# Mutating a nanobody against thioredoxin

The target is thioredoxin from Candidatus Berkelbacteria.

Target sequence: MKENVTLLDFWAAWCGPCKIMHPVIEELEHEFAGKVRVVKVNVDEPTSQKMVEQYQVGAMPTYIVEKDGNVVVQYVGTQSKRTLVEALNKALD

Starting nanobody, numbered sequentially along the chain: QVQLVESGGGVVQAGGSLRLSCAASGSGFRIKTMAWYRQAPGNVRRLVAAIKAGDGGINYEDSVRGRFTISRDNAENTVSLQMNSLKPEDTAIYYCNVKSFNYDLGAEMVSWGQGTQVTVSS

Backbone model:
């Protein structure tokens, strides 16, 4: 199955707010299974450096919604589940 | 957003001393860690010393322990690195690094200074 909507989740192990958001992101993964690809990007992994630079991520957490490879919206910091659900639903329309 | 101003780099003979300074300015954040990193030509950027806010502690790279002293001025949000007994191996660009929490965004922020050159000649 090819999902054309992606949620990028930029996080770090030292990031307290990222720990708060972990269960929210897990709920979204379950609720949007088969519709949205969730990509979790640990900014401390050497292999993530190109993505961190590409999206200019300097704060964690950062959430980016893409449709067909194009950024639709970007959020920095903790977000309500409702905010993320609304963004994903709009991208799926 | 935290803004960083570094100073104090330069050229010095082996055995000499330099003091680096970095002032953090801005509002709406709580500083968690202030640190110095360095990058020698052809190498990756490495931690030199870090100091946590409050009494969370100080950490040094093994090669600088006993020669370098990190300190901070809480009133001015300034971190300093006193570098004594300098060696040619200490030649590098030194970068100020600040980890902070932004209250408005609910986010952990990482800020870097522009870097200051330290050159230790034989």
């Amino acid at each position: 199955m090819k999902e054309n909507v992606t949620l990028l989740d930029f996080w770090a192990a030292w990031c307290g707010p990222c720990k708060i958001m972990h269960p929210v992101i897990e709920e979204l993964e379950h609720e949007f299974a088969g519709k949205v690809r969730v990509v979790k990007v640990n900014v401390d992994e050497p292999t993530s450096q190109k993505m961190v630079e590409q999206y200019q991520v300097g704060a964690m957490p950062t959430y980016i919604v893409e449709k067909d490879g194009n950024v639709v919206v970007q959020y920095v910091g903790t977000q309500s589940k409702r905010t993320l659900v609304e963004a994903l639903n709009k991208a799926l329309d | 957003q935290v803004q960083l101003v570094e100073s104090g780099g330069g050229v010095v003979q082996a055995g000499g001393s330099l003091r680096l300074s970095c002032a953090a300015s801005g509002s709406g954040f709580r500083i968690k860690t202030m640190a110095w990193y360095r990058q020698a030509p052809g190498n990756v950027r490495r931690l030199v010393a870090a100091i946590k806010a409050g009494d969370g502690g100080i950490n040094y790279e093994d090669s600088v322990r006993g020669r370098f002293t990190i300190s901070r001025d809480n009133a001015e949000n300034t971190v300093s690195l006193q570098m004594n007994s300098l060696k040619p191996e200490d030649t590098a660009i030194y970068y100020c690094n600040v980890k902070s929490f932004n209250y408005d965004l609910g986010a952990e922020m990482v800020s870097w200074g522009q870097g200051t050159q330290v050159t230790v000649s034989s």

All structures and binding effects described here are computed rather than measured.

## K99R + F101V + L105V + E108R

All four mutations lie in the binder's CDR3. Its K99 grazes target W14, F101 rests on target P17, and L105 brushes target V76, G77 and T78. Binder E108 lies against target W14, C15 and P17 and shares a backbone hydrogen bond with target M60.

The predicted interaction between the target and this mutant suffers. No reliable pose emerges, so the contacts cannot explain the loss.

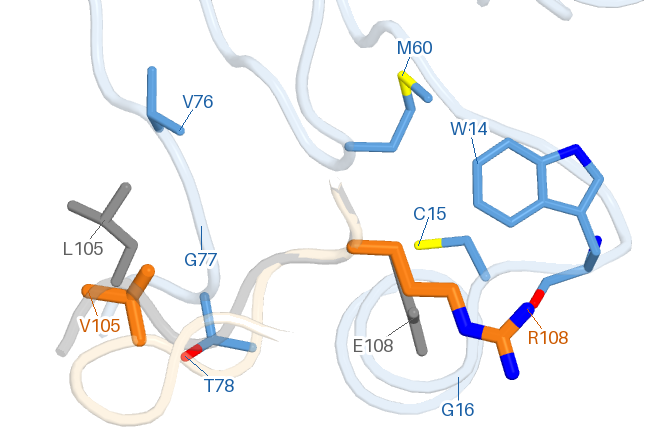
E108R and L105V, overlaid on the earlier pose near target W14, C15, M60 and V76, with old side chains gray, new ones orange and target residues blue. Only one of the repeated predictions is pictured each time, with dashes for its possible hydrogen bonds; the discussion ignores those that don't recur across predictions.

## F101W + G106D + A107F

In CDR3, F101 contacts target P17, G106 skims target P17, P61, G77 and T78, and A107 lightly meets target A59, M60, V76 and G77.

With these mutations in place, the binder is predicted to underperform the starting design. Its placement is uncertain, but all three side chains grow, so crowding is a possible cause.

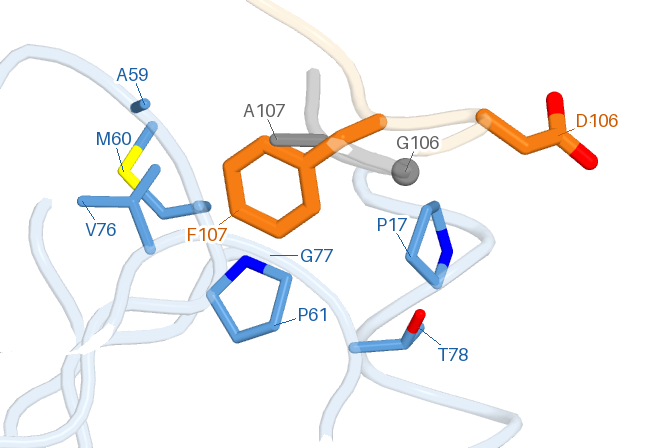
A107F and G106D, overlaid on the earlier pose near target P17, M60, P61 and G77.

## K52D + L105I + A107P + M109E

Binder K52, in CDR2, has no lasting contact. In CDR3, L105 and A107 graze the target around V76, and M109 rests on target A59.

The mutant is expected to hold the target less firmly, and it cannot be placed with confidence. Proline may restrict the loop, and glutamate may suit the nonpolar target A59 poorly.

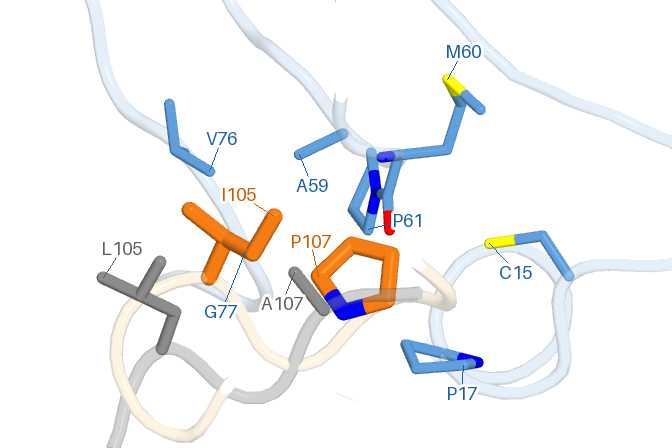
A107P and L105I, overlaid on the earlier pose near target A59, M60 and V76.

## F101Y + L105I + A107P + M109Q

The same two mutations near target V76 now accompany changes to binder F101 and M109, which contact target P17 and A59 respectively.

In predicted binding, this is a step backward from the starting design. No dependable pose is found. The shared pair could be responsible, as could the polar groups added at two nonpolar contacts.

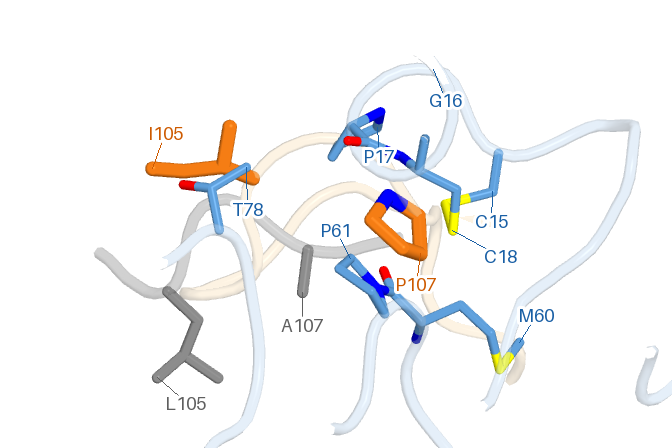
L105I and A107P, overlaid on the earlier pose near target P17, M60, P61 and T78.

## K32E + L105Y + E108V

Binder K32, in CDR1, makes no steady contact. L105 only brushes target V76 to T78, while E108 lies against target W14, C15 and P17.

The modelled interaction benefits greatly, and all three mutations are carried forward. V108 keeps the glutamate's contacts, including the backbone bond to target M60. Y105 settles against target V76 and forms a backbone hydrogen bond with target T78, and E32 grazes target W14. Valine plausibly covers a nonpolar patch without the cost of burying a charge, although no single mutation can be credited.

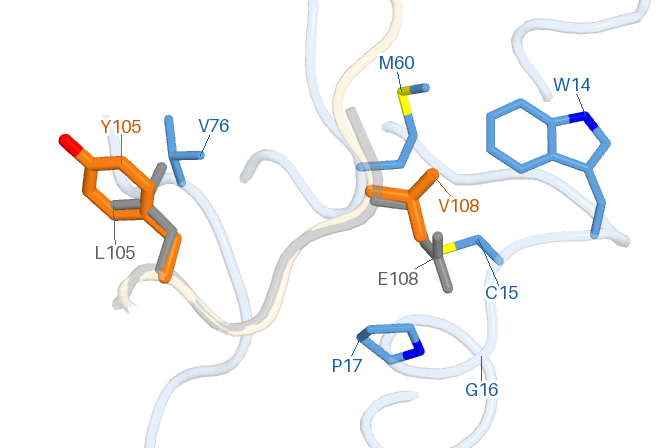
E108V and L105Y beside target W14, C15, P17, M60 and V76.

## F101L + A107G + V108T

Binder F101 and V108 both contact target P17, and V108 also covers target W14 and C15. A107 lightly touches several target residues, including M60 and G77.

With these changes, the binder is predicted to fall far short of the best design so far. Its pose is unresolved. Threonine would put a hydroxyl on the nonpolar patch, and glycine may loosen the loop.

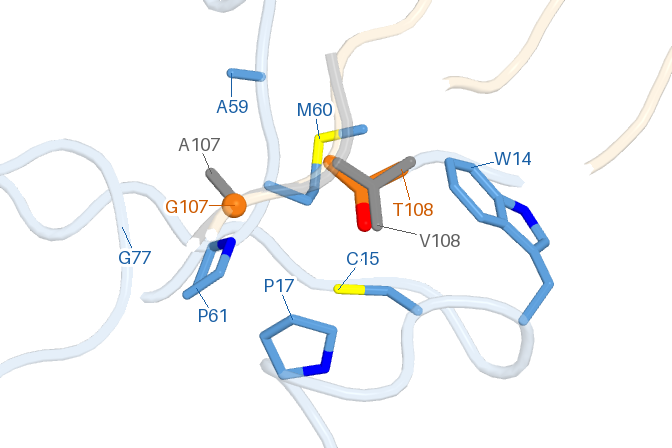
V108T and A107G beside target W14, C15, P17 and M60.

## K99F + F101L + Y105W + V110F

Binder K99 and V110 lie against target W14, and V110 shares a backbone hydrogen bond with target G58. F101 and Y105 contact target P17 and V76 respectively.

The mutant is computed to hold the target far less firmly. No trustworthy pose remains, perhaps because three bulkier aromatic side chains cannot all fit.

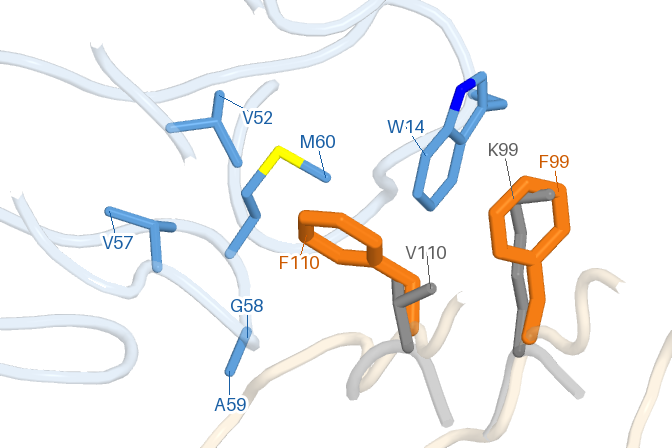
V110F and K99F beside target W14, G58 and M60.

## T33W + Y103P + G106R

Neither binder T33, in CDR1, nor Y103, in CDR3, touches the target steadily. G106 shares a backbone hydrogen bond with target T78.

In predicted binding, this is an improvement over the best design so far, and the mutations are kept. R106 retains the bond and now also packs against target T78, while Y105 loses its own bond to that residue. W33 just reaches target W14, and P103 has no steady contact. The extra packing may help, as may a loop stiffened by proline, but their effects are not separated.

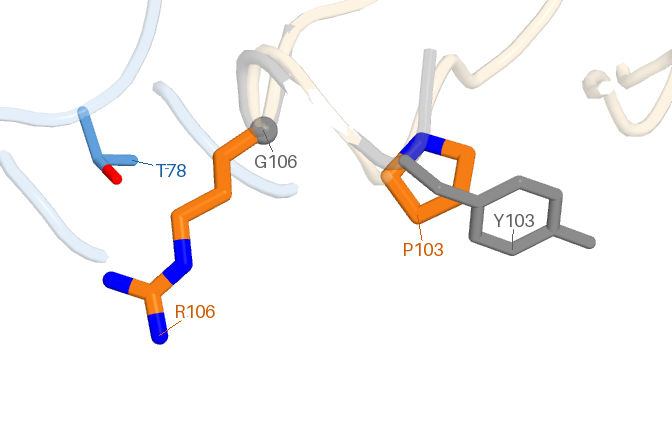
G106R and Y103P, shown with target T78.

## Y105S + A107V + V110A

Binder Y105 and A107 both graze target V76 and G77. V110 contacts target W14 and bonds to the backbone of target G58.

The predicted interaction suffers badly, and no reliable pose is obtained. Alanine may give up packing at position 110, while a branched valine may be too large for position 107.

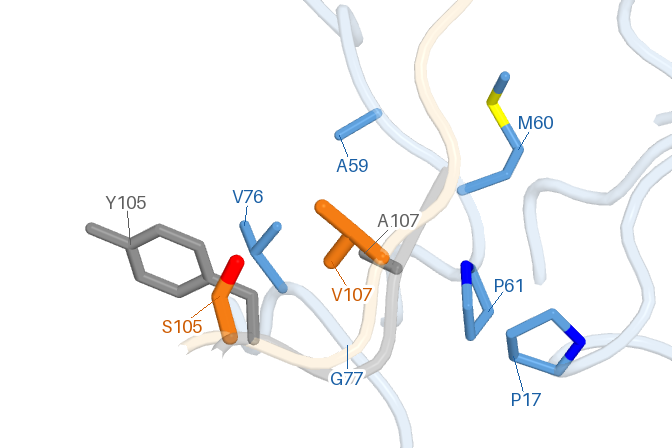
A107V and Y105S beside target A59, M60, V76 and G77.

## F101K + R106L + M109Y

Binder F101, R106 and M109 lie against target P17, T78 and A59 respectively.

With these mutations, the binder is expected to underperform the best design so far by a wide margin. K101 loses the contact with target P17, whereas L106 and Y109 keep their predecessors' contacts, and binder V44 gains one with target P46. Aromatic rings stack well on proline, so losing F101 is a likely contributor.

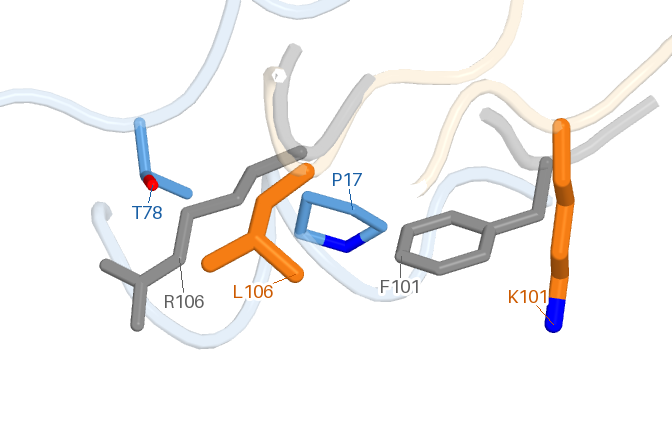
R106L and F101K, shown with target P17 and T78.

## E32D + M109Y + V110T

Binder E32 grazes target W14, V110 packs against it, and M109 rests on target A59.

The mutant is predicted to hold the target much less firmly. D32 and T110 both lose target W14, although the backbone bond to target G58 survives. Y109 stays on target A59, and binder V108 loses target C15. Thinner nonpolar packing may explain the decline, and the tyrosine may share the blame.

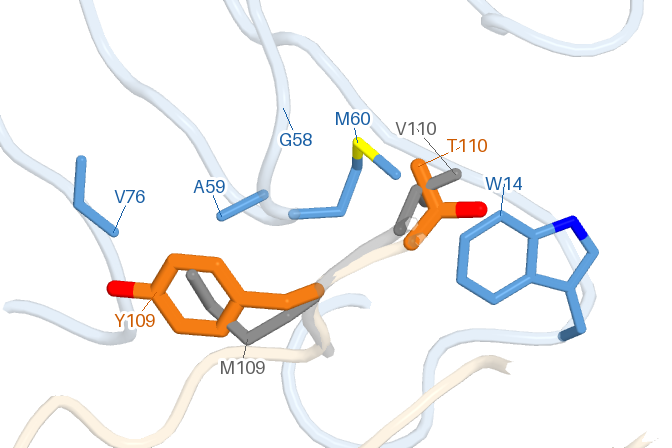
V110T and M109Y beside target W14, G58 and A59.

## E32V + K99I + A107L + V110W

Binder K99, V110 and, more faintly, E32 touch target W14. A107 skims the target around M60 and G77.

In computed binding, this is a large step backward. The mutant cannot be placed reliably, but leucine and tryptophan may overfill sites where CDR3 runs close to the target backbone.

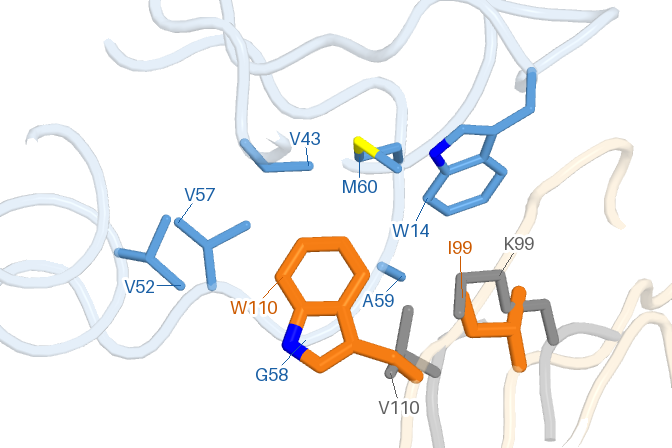
V110W and K99I beside target W14, G58 and M60.

## F101H + V108I + V110P

Binder F101 rests on target P17. V108 and V110 both contact target W14 and form backbone hydrogen bonds with target M60 and G58 respectively.

The modelled interaction suffers severely, leaving no dependable pose. Proline lacks an amide hydrogen and constrains the chain, so it could disrupt the backbone pairing, though the other mutations may also matter.

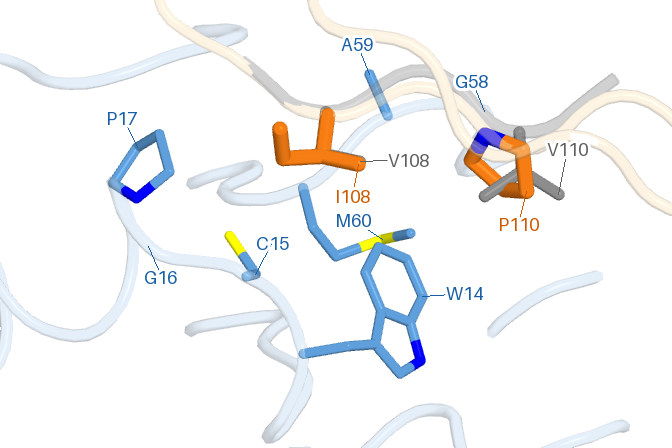
V108I and V110P beside target W14, C15, G58 and M60.

## G54A + G57P + K99G + M109F

Binder G54 and G57, in CDR2, make no steady contact. K99 lies against target W14, and M109 against target A59.

With these mutations in place, the binder is predicted to outbind the best design so far, and all four are retained. F109 packs against target A59, while A54 and G99 have no steady contact. Target W14 changes partners, leaving binder positions 99, 108 and 110 for W33, A50, K52 and P57. Removing the lysine side chain may open room for its indole ring among CDR1 and CDR2, with proline supplying a nonpolar wall, but neither change is tested alone.

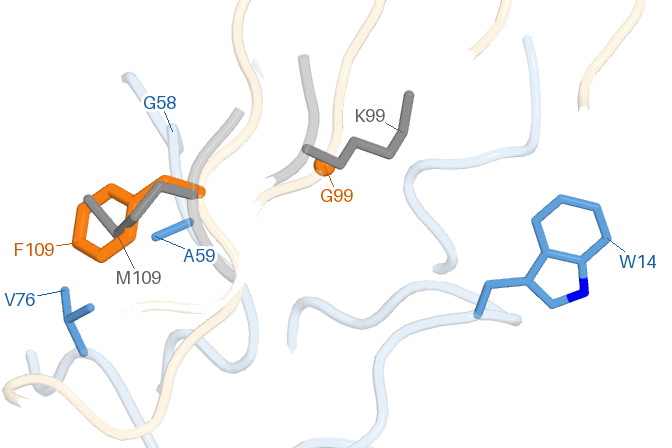
M109F and K99G beside target W14, G58, A59 and V76.

## W33M + I51Y + P57M

Binder W33 and P57 pack against target W14, which I51 in CDR2 only brushes.

The mutant is expected to hold the target less firmly. M33 keeps target W14 and V108 regains it, but Y51, M57, A50 and N59 of the binder lose it. Binder E32 gains a hydrogen bond to the backbone of target G16, and K52 is no longer near the like-charged target K19. These gains apparently fail to offset the looser enclosure of the indole.

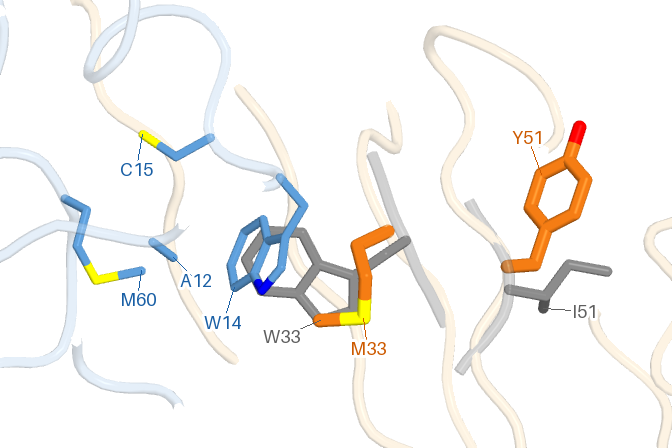
W33M and I51Y, shown with target A12, W14, C15 and M60.

## A50R + N59D + F101T + V110Q

Binder A50 and N59, in CDR2, flank target W14. F101 rests on target P17, and V110 contacts target M60 while bonding to target G58.

In predicted binding, this is a step backward from the best design so far. R50, D59 and Q110 preserve their contacts, and R50 adds a salt bridge to target D44. T101 leaves target P17, binder Y105 moves onto target G16 and P17, and R106 stops packing against target T78. The salt bridge probably does not repay the lost packing and the polar groups placed on nonpolar surfaces.

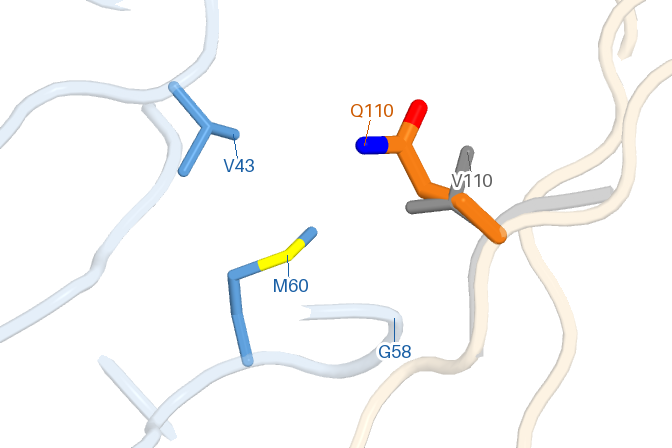
V110Q beside target V43, G58 and M60.

## K32E + T33W + G54A + G57P + K99G + Y103P + L105Y + G106R + E108V + M109F

The best design overall carries these ten mutations. It is predicted to bind far better than the starting nanobody, and its interface is modelled with confidence.

Final sequence: QVQLVESGGGVVQAGGSLRLSCAASGSGFRIEWMAWYRQAPGNVRRLVAAIKAADGPINYEDSVRGRFTISRDNAENTVSLQMNSLKPEDTAIYYCNVGSFNPDYRAVFVSWGQGTQVTVSS

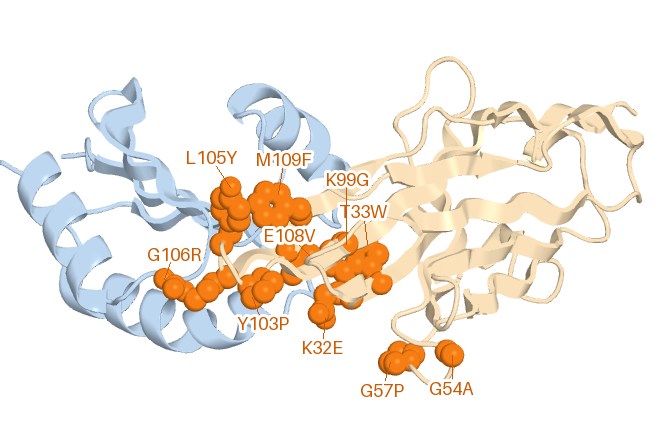
The final complex, with the target pale blue, the binder pale orange and side chains that differ from the start as orange spheres.

The predictions favor a CDR3 whose backbone pairs with target T78, M60 and G58 through binder positions 106, 108 and 110. Along this stretch, they prefer arginine at 106 against target T78, compact nonpolar valines at 108 and 110, and phenylalanine or methionine at 109 over target A59. They also favor phenylalanine at 101 on target P17, and a pocket for target W14 lined by binder W33, A50, K52, P57 and N59, with glycine at 99.

They argue against replacing binder F101, A107 or V110, since every mutant that does so fares worse, and against polar side chains at 108 to 110. Because the mutations always come in groups, these preferences are inferred from combinations.